The target is a DUF4440 domain-containing protein from Lysobacter enzymogenes.

Target sequence: MNPTDPFFCEIVDTLAEIEYWLSGRAGNDALAPLLARFADAFSMISLSGDALDRAQIERFFRAGFGARPGLRIAIDEVRPLCAWDGGAALAYREIQTHGAGEPDVRRSTVVFERDDAGRIRWLRLHETAATP

Starting nanobody, numbered sequentially along its chain: DVQLVESGGGLVQPGGSLRLSCAASGDISRIRLMGWYRQAPGKQRELVATIARNGLIYYADSVKGRFTISRDNAKNTVYLQMNSLRPEDTAVYYCNAAGLIDYYEVEDYWGQGTLVTVSS

Co-folded model of the target and the binder:
Amino acid sequence: MNPTDPFFCEIVDTLAEIEYWLSGRAGNDALAPLLARFADAFSMISLSGDALDRAQIERFFRAGFGARPGLRIAIDEVRPLCAWDGGAALAYREIQTHGAGEPDVRRSTVVFERDDAGRIRWLRLHETAATP
Amino acid sequence: DVQLVESGGGLVQPGGSLRLSCAASGDISRIRLMGWYRQAPGKQRELVATIARNGLIYYADSVKGRFTISRDNAKNTVYLQMNSLRPEDTAVYYCNAAGLIDYYEVEDYWGQGTLVTVSS
């Protein structure tokens, strides 16, 4: 995928901000911009199969500062699925590591929308556990 | 397990003040976020304020500027100072504590609630 694609960049930037927040390397002022990346109607299916809404994600991040010391998040296999004027859907693979522990691998489908100002917002995320 | 005990509710006139307390005990090392929710009769429970382990504070817009959340780490106690109370602040106030478990799941603990009534 083109590394200057705005949807590719949004995935990379958001996951980097999540990594910094959950690993405790961000300042407290990083939370509001991170939460602003998610649409008001954001929802997701987590690895456990639970449906989560925007408010539950906000509470997760408020609780989550420094909860995963040593967390590193990498992505690859980024593939566009479809695009339209107001958004796009993409698939990617995500690899999470914590120090010397076994990596956690997941495959995600994301749907993005553009808001009234043309900003890209996470609208929907579906994660499934994957083997390396 | 985590136990939460609220206190400080009562009846107050509009414009008055109350201070709520919530003492946490048990497996308190699991707690990453504490806060207050409220539920008025016939309404959904709503977030009022939170304080995270790292000191980050959040207020709902409806209480910003009137309510102050604070924490005494030595006592494992969170306080809600409620000033300039209005009749619409009437509700049962619940202390909440939250921890994280695997796969970004939040585990919640709730107090029994303390009634705040604001009426003339």

All structures and outcomes here are model predictions, and none has been checked by experiment.

## Round 1: positions 32 and 104

The binder takes Arg32 to Gln in CDR1 and Tyr104 to Phe in CDR3. Arg32 hydrogen-bonds to the target backbone at Ala63 and Phe65, while Tyr104 touches target Phe60 and hydrogen-bonds to Gln96. The predicted verdict is reduced binding, so the starting design remains the baseline. Gln32 keeps only a contact with target Ala63, and Phe104 settles among target Met44, Ile57, Phe60, Phe61 and Glu127. Both positions lose hydrogen bonds, but neither can be blamed alone.

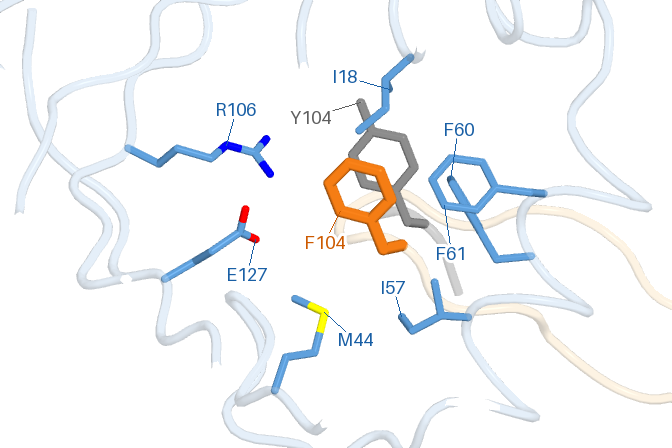
Tyr104 to Phe near target Met44, Ile57, Phe60 and Phe61, with the old side chain gray, the new one orange and target residues blue. These views use one predicted model apiece and draw its polar contacts as dashes; a bond that most other predictions lack is treated as absent in the text.

## Round 2: positions 56 and 106

Leu56 to Phe in CDR2 comes with Val106 to Trp in CDR3. The leucine rests against target Trp21, Asn28 and Leu31, the valine against Arg59 and Phe60. Built from the baseline, this variant is predicted to be a far weaker binder and is dropped. It has no reliable pose; either larger ring may crowd the interface.

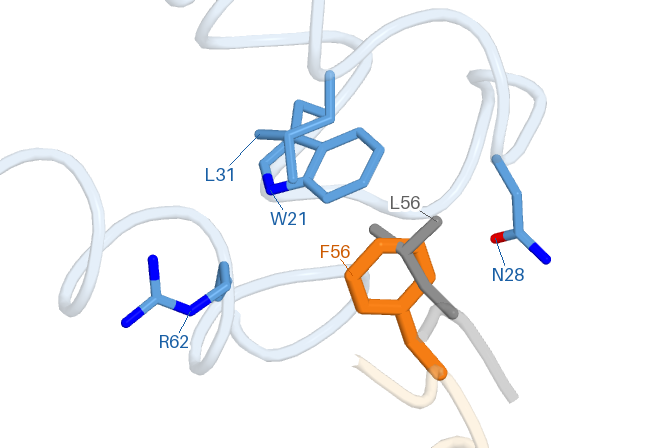
Leu56 to Phe, with target Trp21, Asn28, Leu31 and Arg62.

## Round 3: position 102

Asp102 to Ser changes a CDR3 residue with no consistent target contact. With serine present, the binder's modelled hold stays about the same, and the baseline stands. Ser102 only grazes target Phe60, so the position probably contributes little in this design.

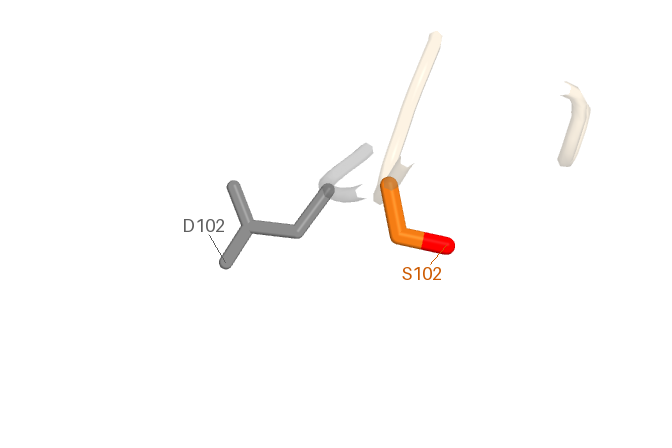
Asp102 to Ser, with no target residue near enough to draw.

## Round 4: position 58

Tyr58 to Trp alters a CDR2 ring lying against target Arg62. Bearing tryptophan, the binder is predicted to bind more strongly and becomes the baseline. Its partner is still Arg62, and the broader ring plausibly offers more surface for packing and cation–π attraction.

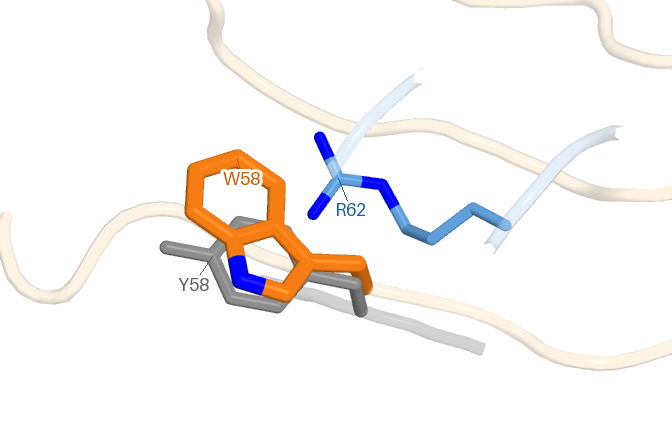
Tyr58 to Trp beside target Arg62.

## Round 5: positions 32 and 105

Arg32 to Lys joins Glu105 to Asp in CDR3. Arg32 bonds to the target backbone as before, and Glu105 hydrogen-bonds to target Ser48 near the like-charged Asp50. The computed verdict is sharply reduced binding, and both mutations are discarded. Lys32 touches only target Ala63, while Asp105 loses the Ser48 bond yet stays near Asp50. Both keep their charge, which suggests that side-chain reach or shape matters in at least one.

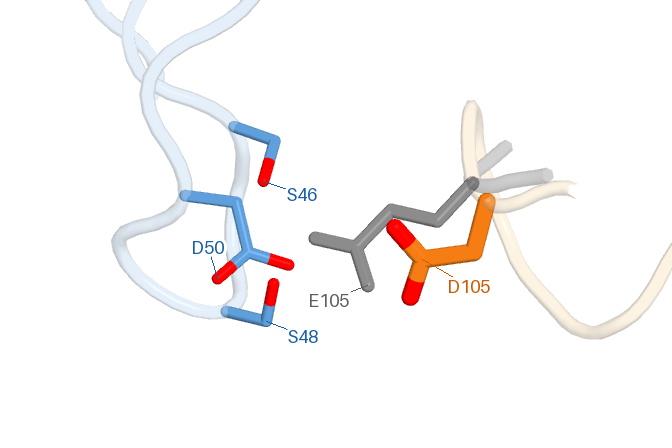
Glu105 to Asp, with target Ser46, Ser48 and Asp50.

## Round 6: positions 104 and 106

Tyr104 to Phe returns, now with Val106 to Leu. Both old residues touch target Phe60, and the valine also meets Arg59. The variant is the stronger predicted binder and replaces the baseline.

Phe104 enters the hydrophobic patch of target Met44, Ile57, Phe60 and Phe61, Leu106 keeps the valine's partners, and binder Thr50 gains a hydrogen bond to target Arg62. A ring without a hydroxyl should suit that patch, though the credit belongs to the pair.

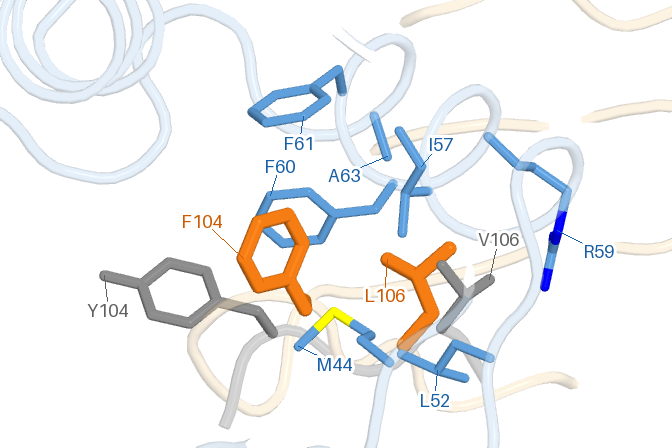
Tyr104 to Phe and Val106 to Leu, with target Met44, Ile57, Arg59, Phe60 and Phe61.

## Round 7: position 50

Thr50 to Asp replaces the CDR2 residue that hydrogen-bonds to target Arg62. With it, the expected hold is essentially unchanged, so threonine stays. The new aspartate forms a salt bridge with Arg62, but binder Leu33 loses contact with that arginine, perhaps cancelling any gain.

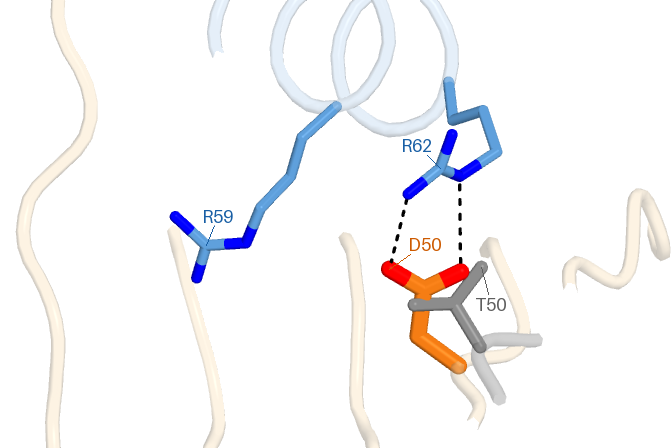
Thr50 to Asp, with target Arg59 and Arg62.

## Round 8: positions 32 and 33

CDR1 receives Arg32 to Asn and Leu33 to Glu. Next to the backbone-bonding arginine, Leu33 lies against target Arg59, Arg62 and Ala63. Carrying both, the binder is predicted to bind less strongly and is set aside. Asn32 merely brushes target Ala63 and Ala67. Glu33 forms a salt bridge with Arg59 but leaves Arg62, as does binder Thr50. The new charge pair may not repay the lost contacts.

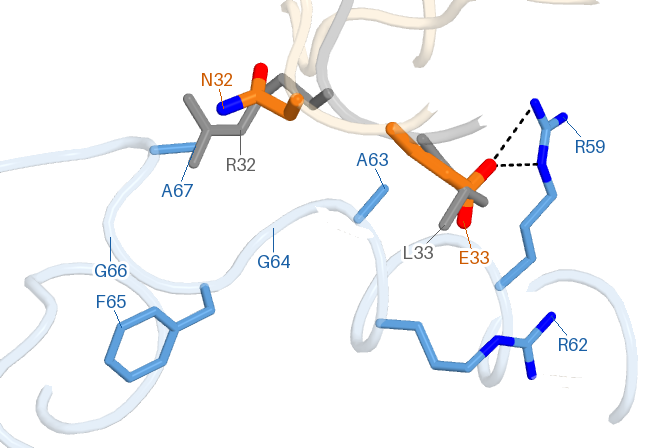
Arg32 to Asn and Leu33 to Glu, with target Arg59, Arg62, Ala63 and Ala67.

## Round 9: position 108

Asp108 to Thr changes the CDR3 residue that forms a salt bridge with target Arg59. The modelled verdict is reduced binding, so aspartate stays. Thr108 scarcely reaches Arg59, and binder Thr50 loses its bond to target Arg62. The missing negative charge is the likely cause.

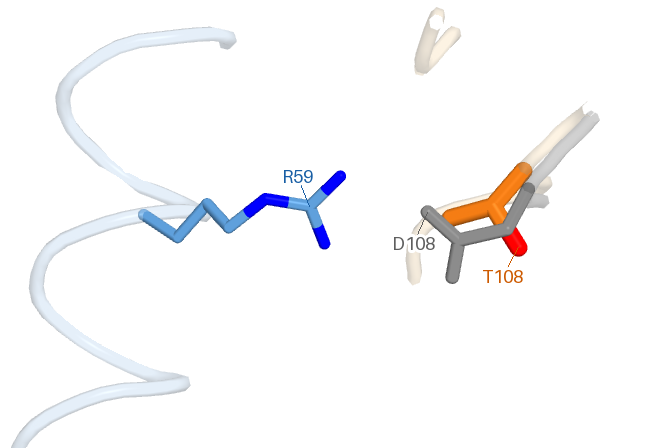
Asp108 to Thr beside target Arg59.

## Round 10: positions 54 and 105

Asn54 to Phe in CDR2 accompanies Glu105 to Thr. Asn54 hydrogen-bonds to target Asn28 and touches Phe65, while Glu105 bonds to Ser46 and Ser48. This variant is predicted to be much weaker than the baseline and is dropped. No dependable pose emerges. Phenylalanine cannot make asparagine's side-chain bonds and threonine lacks glutamate's reach, so either could be responsible.

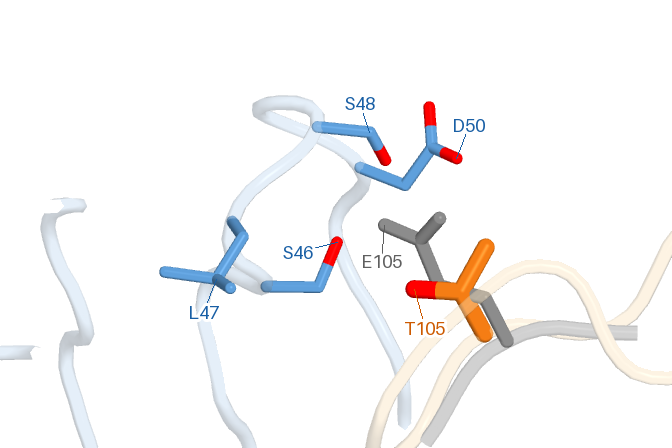
Glu105 to Thr, with target Ser46, Leu47, Ser48 and Asp50.

## Round 11: position 108

Asp108 to His revisits the binder's salt bridge with target Arg59. With histidine there, the predicted hold loosens greatly, and the baseline is kept. The binder cannot be placed with confidence. As with threonine, lost charge is a likely reason, and the ring's bulk may add to the cost.

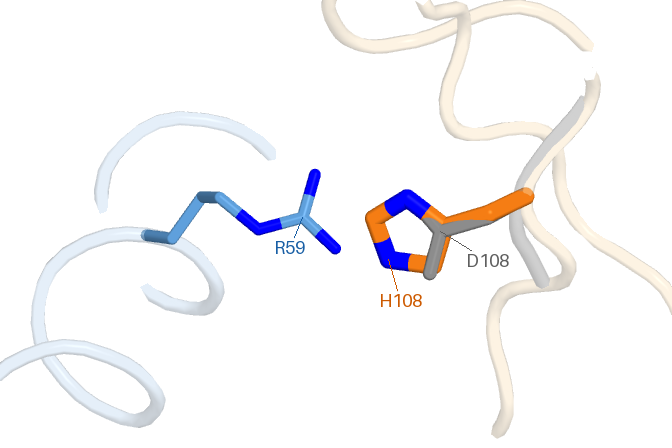
Asp108 to His beside target Arg59, with the variant overlaid on the earlier design's pose.

## Round 12: positions 32 and 103

Arg32 to Asn is now paired with Tyr103 to Leu in CDR3. Arg32 still bonds to the target backbone, and Tyr103 lies against target Ile18, Leu22 and Arg106. Bearing both, the binder is predicted to bind far more strongly and becomes the baseline.

Asn32 touches only target Ala63, so the arginine's bonds are dispensable here. Leu103 meets target Phe60, and its neighbours gain partners: binder Leu100 reaches target Arg68, Asp102 forms a salt bridge with Arg106, and Phe104 reaches Leu125. The smaller residue may let CDR3 seat better, although neither mutation is tested alone.

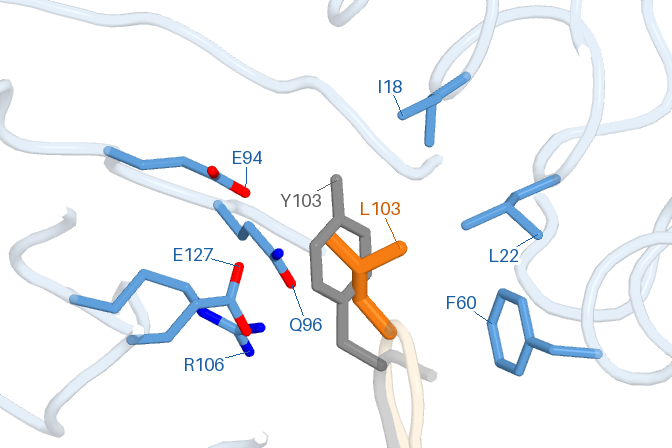
Tyr103 to Leu, with target Ile18, Leu22, Phe60 and Arg106.

## Round 13: position 100

Leu100 to Trp enlarges a CDR3 residue nestled against target Phe60, Ala67 and Arg68. The predicted verdict is greatly reduced binding, so leucine stays. Trp100 keeps those partners and adds Leu22, but binder Glu105 loses a hydrogen bond to the target's Leu47 backbone. The extra bulk may displace the loop.

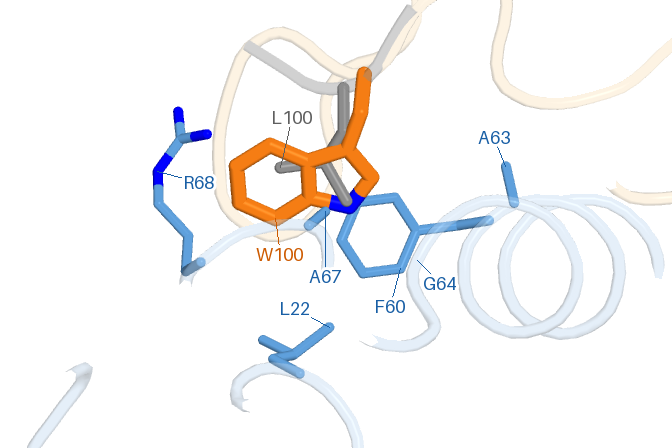
Leu100 to Trp, with target Leu22, Phe60, Ala67 and Arg68.

## Round 14: positions 56 and 102

Leu56 to Phe comes with Asp102 to Val. The leucine touches target Trp21 and Asn28, and the aspartate pairs with Arg106. The variant is a weaker predicted binder than the baseline and is not kept. Phe56 shifts to target Leu31 and Arg62, Val102 makes only glancing contacts, and binder Phe104 leaves target Phe60. Binder Leu103 gains contacts, apparently too little to offset these changes and the lost salt bridge.

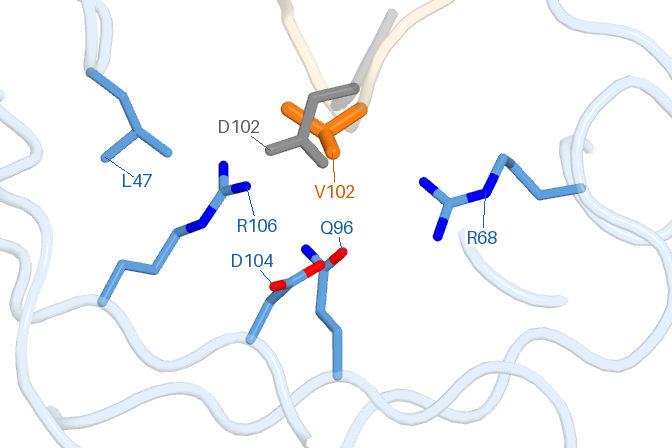
Asp102 to Val, with target Arg68, Asp104 and Arg106.

## Round 15: positions 32 and 108

The mutations are Asn32 to Phe and Asp108 to Glu. Asn32 touches target Ala63, and Asp108 pairs with Arg59. With both present, the computed hold loosens sharply, and the baseline stands. No trustworthy pose remains to explain why; the ring may be too large, or the longer acid poorly placed.

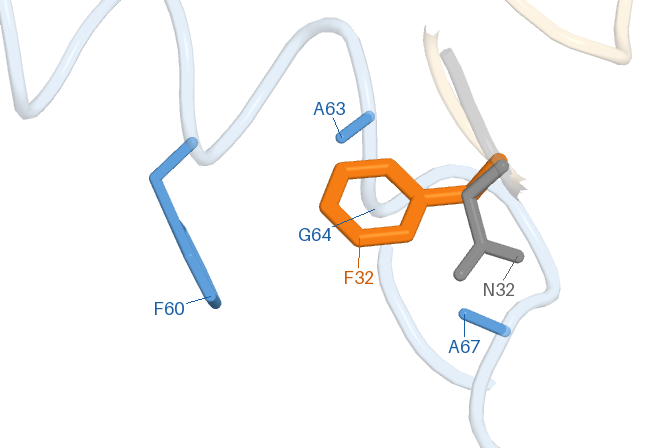
Asn32 to Phe near target Phe60, Ala63, Gly64 and Ala67, overlaid on the earlier design's pose.

## Round 16: positions 33 and 104

Leu33 to Phe joins Phe104 to His. Leu33 contacts target Arg59, Arg62 and Ala63, while Phe104 fills the patch around Met44 and Phe61. So changed, the binder is predicted to bind far less strongly and is discarded. Its pose is uncertain. Polar histidine may suit the patch poorly, or Phe33 may crowd the target helix.

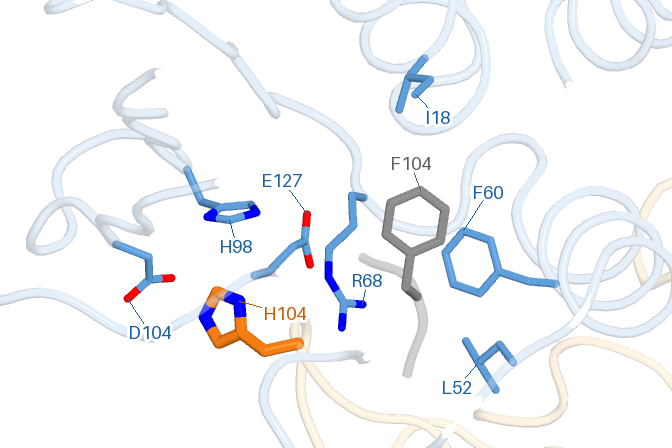
Phe104 to His near target Ile18, Leu52, Phe60 and Glu127, overlaid on the earlier design's pose.

## Round 17: position 58

Trp58 to Tyr restores the binder's original ring against target Arg62. The modelled verdict is reduced binding, so tryptophan stays. Tyr58 still touches Arg62, but binder Leu33 loses target Arg59 and Thr50 loses its bond to Arg62. This agrees with round 4 and suggests the larger ring also steadies its neighbours.

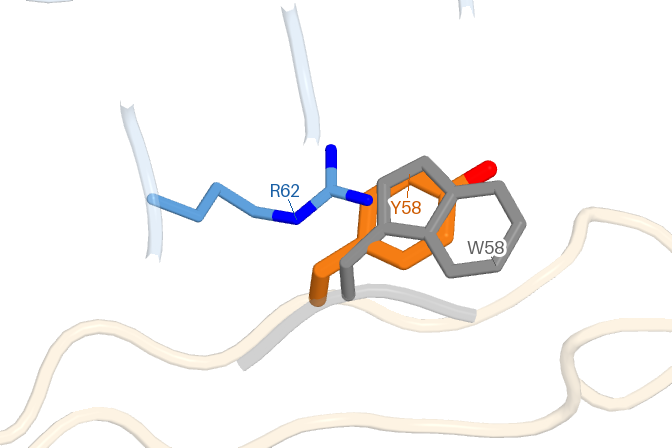
Trp58 to Tyr beside target Arg62.

## The resulting design

The best design is the round 12 baseline, carrying Arg32 to Asn, Tyr58 to Trp, Tyr103 to Leu, Tyr104 to Phe and Val106 to Leu. It has a confidently modelled interface and is predicted to bind far better than the start.

Final sequence: DVQLVESGGGLVQPGGSLRLSCAASGDISRINLMGWYRQAPGKQRELVATIARNGLIWYADSVKGRFTISRDNAKNTVYLQMNSLRPEDTAVYYCNAAGLIDLFELEDYWGQGTLVTVSS

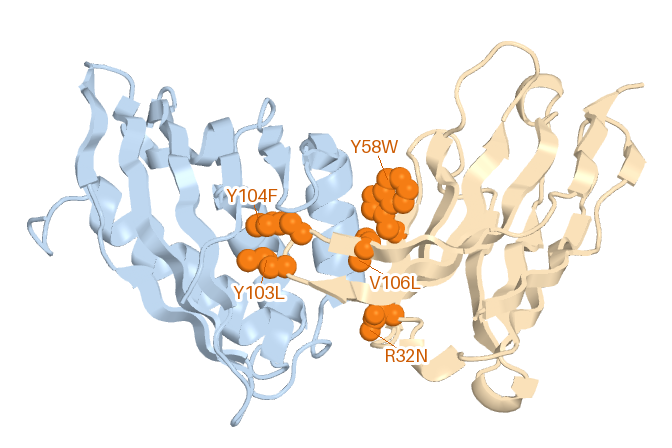
The whole final complex, with the target pale blue, the binder pale orange and the changed side chains as orange spheres.

## What the target wants

The predictions favor a binder centred on the target helix spanning Arg59 to Ala63. Single mutations give the clearest guidance: aspartate at binder 108 for target Arg59, tryptophan at 58 for Arg62, and leucine rather than tryptophan at 100. Binder Tyr37 and Asn96 also hydrogen-bond to Arg59, but are never varied.

On the evidence of paired mutations, the predictions favor leucines at binder 103 and 106 around target Phe60, phenylalanine at 104 in the hydrophobic patch, and Asn32 and Leu33 against the helix. They also support keeping binder Glu105 for target Ser46 and Ser48, Asp102 for Arg106, and Asn54 and Leu56 near Asn28.

The changes to avoid are removing the charge at binder 108, shortening Glu105 and adding aromatic bulk indiscriminately. Every variant with a new ring at binder 32, 33, 54, 56, 100 or 106 is predicted to bind worse, though only position 100 is tested alone. Extra salt bridges from binder 33 or 50 bring no predicted gain in the variants tried.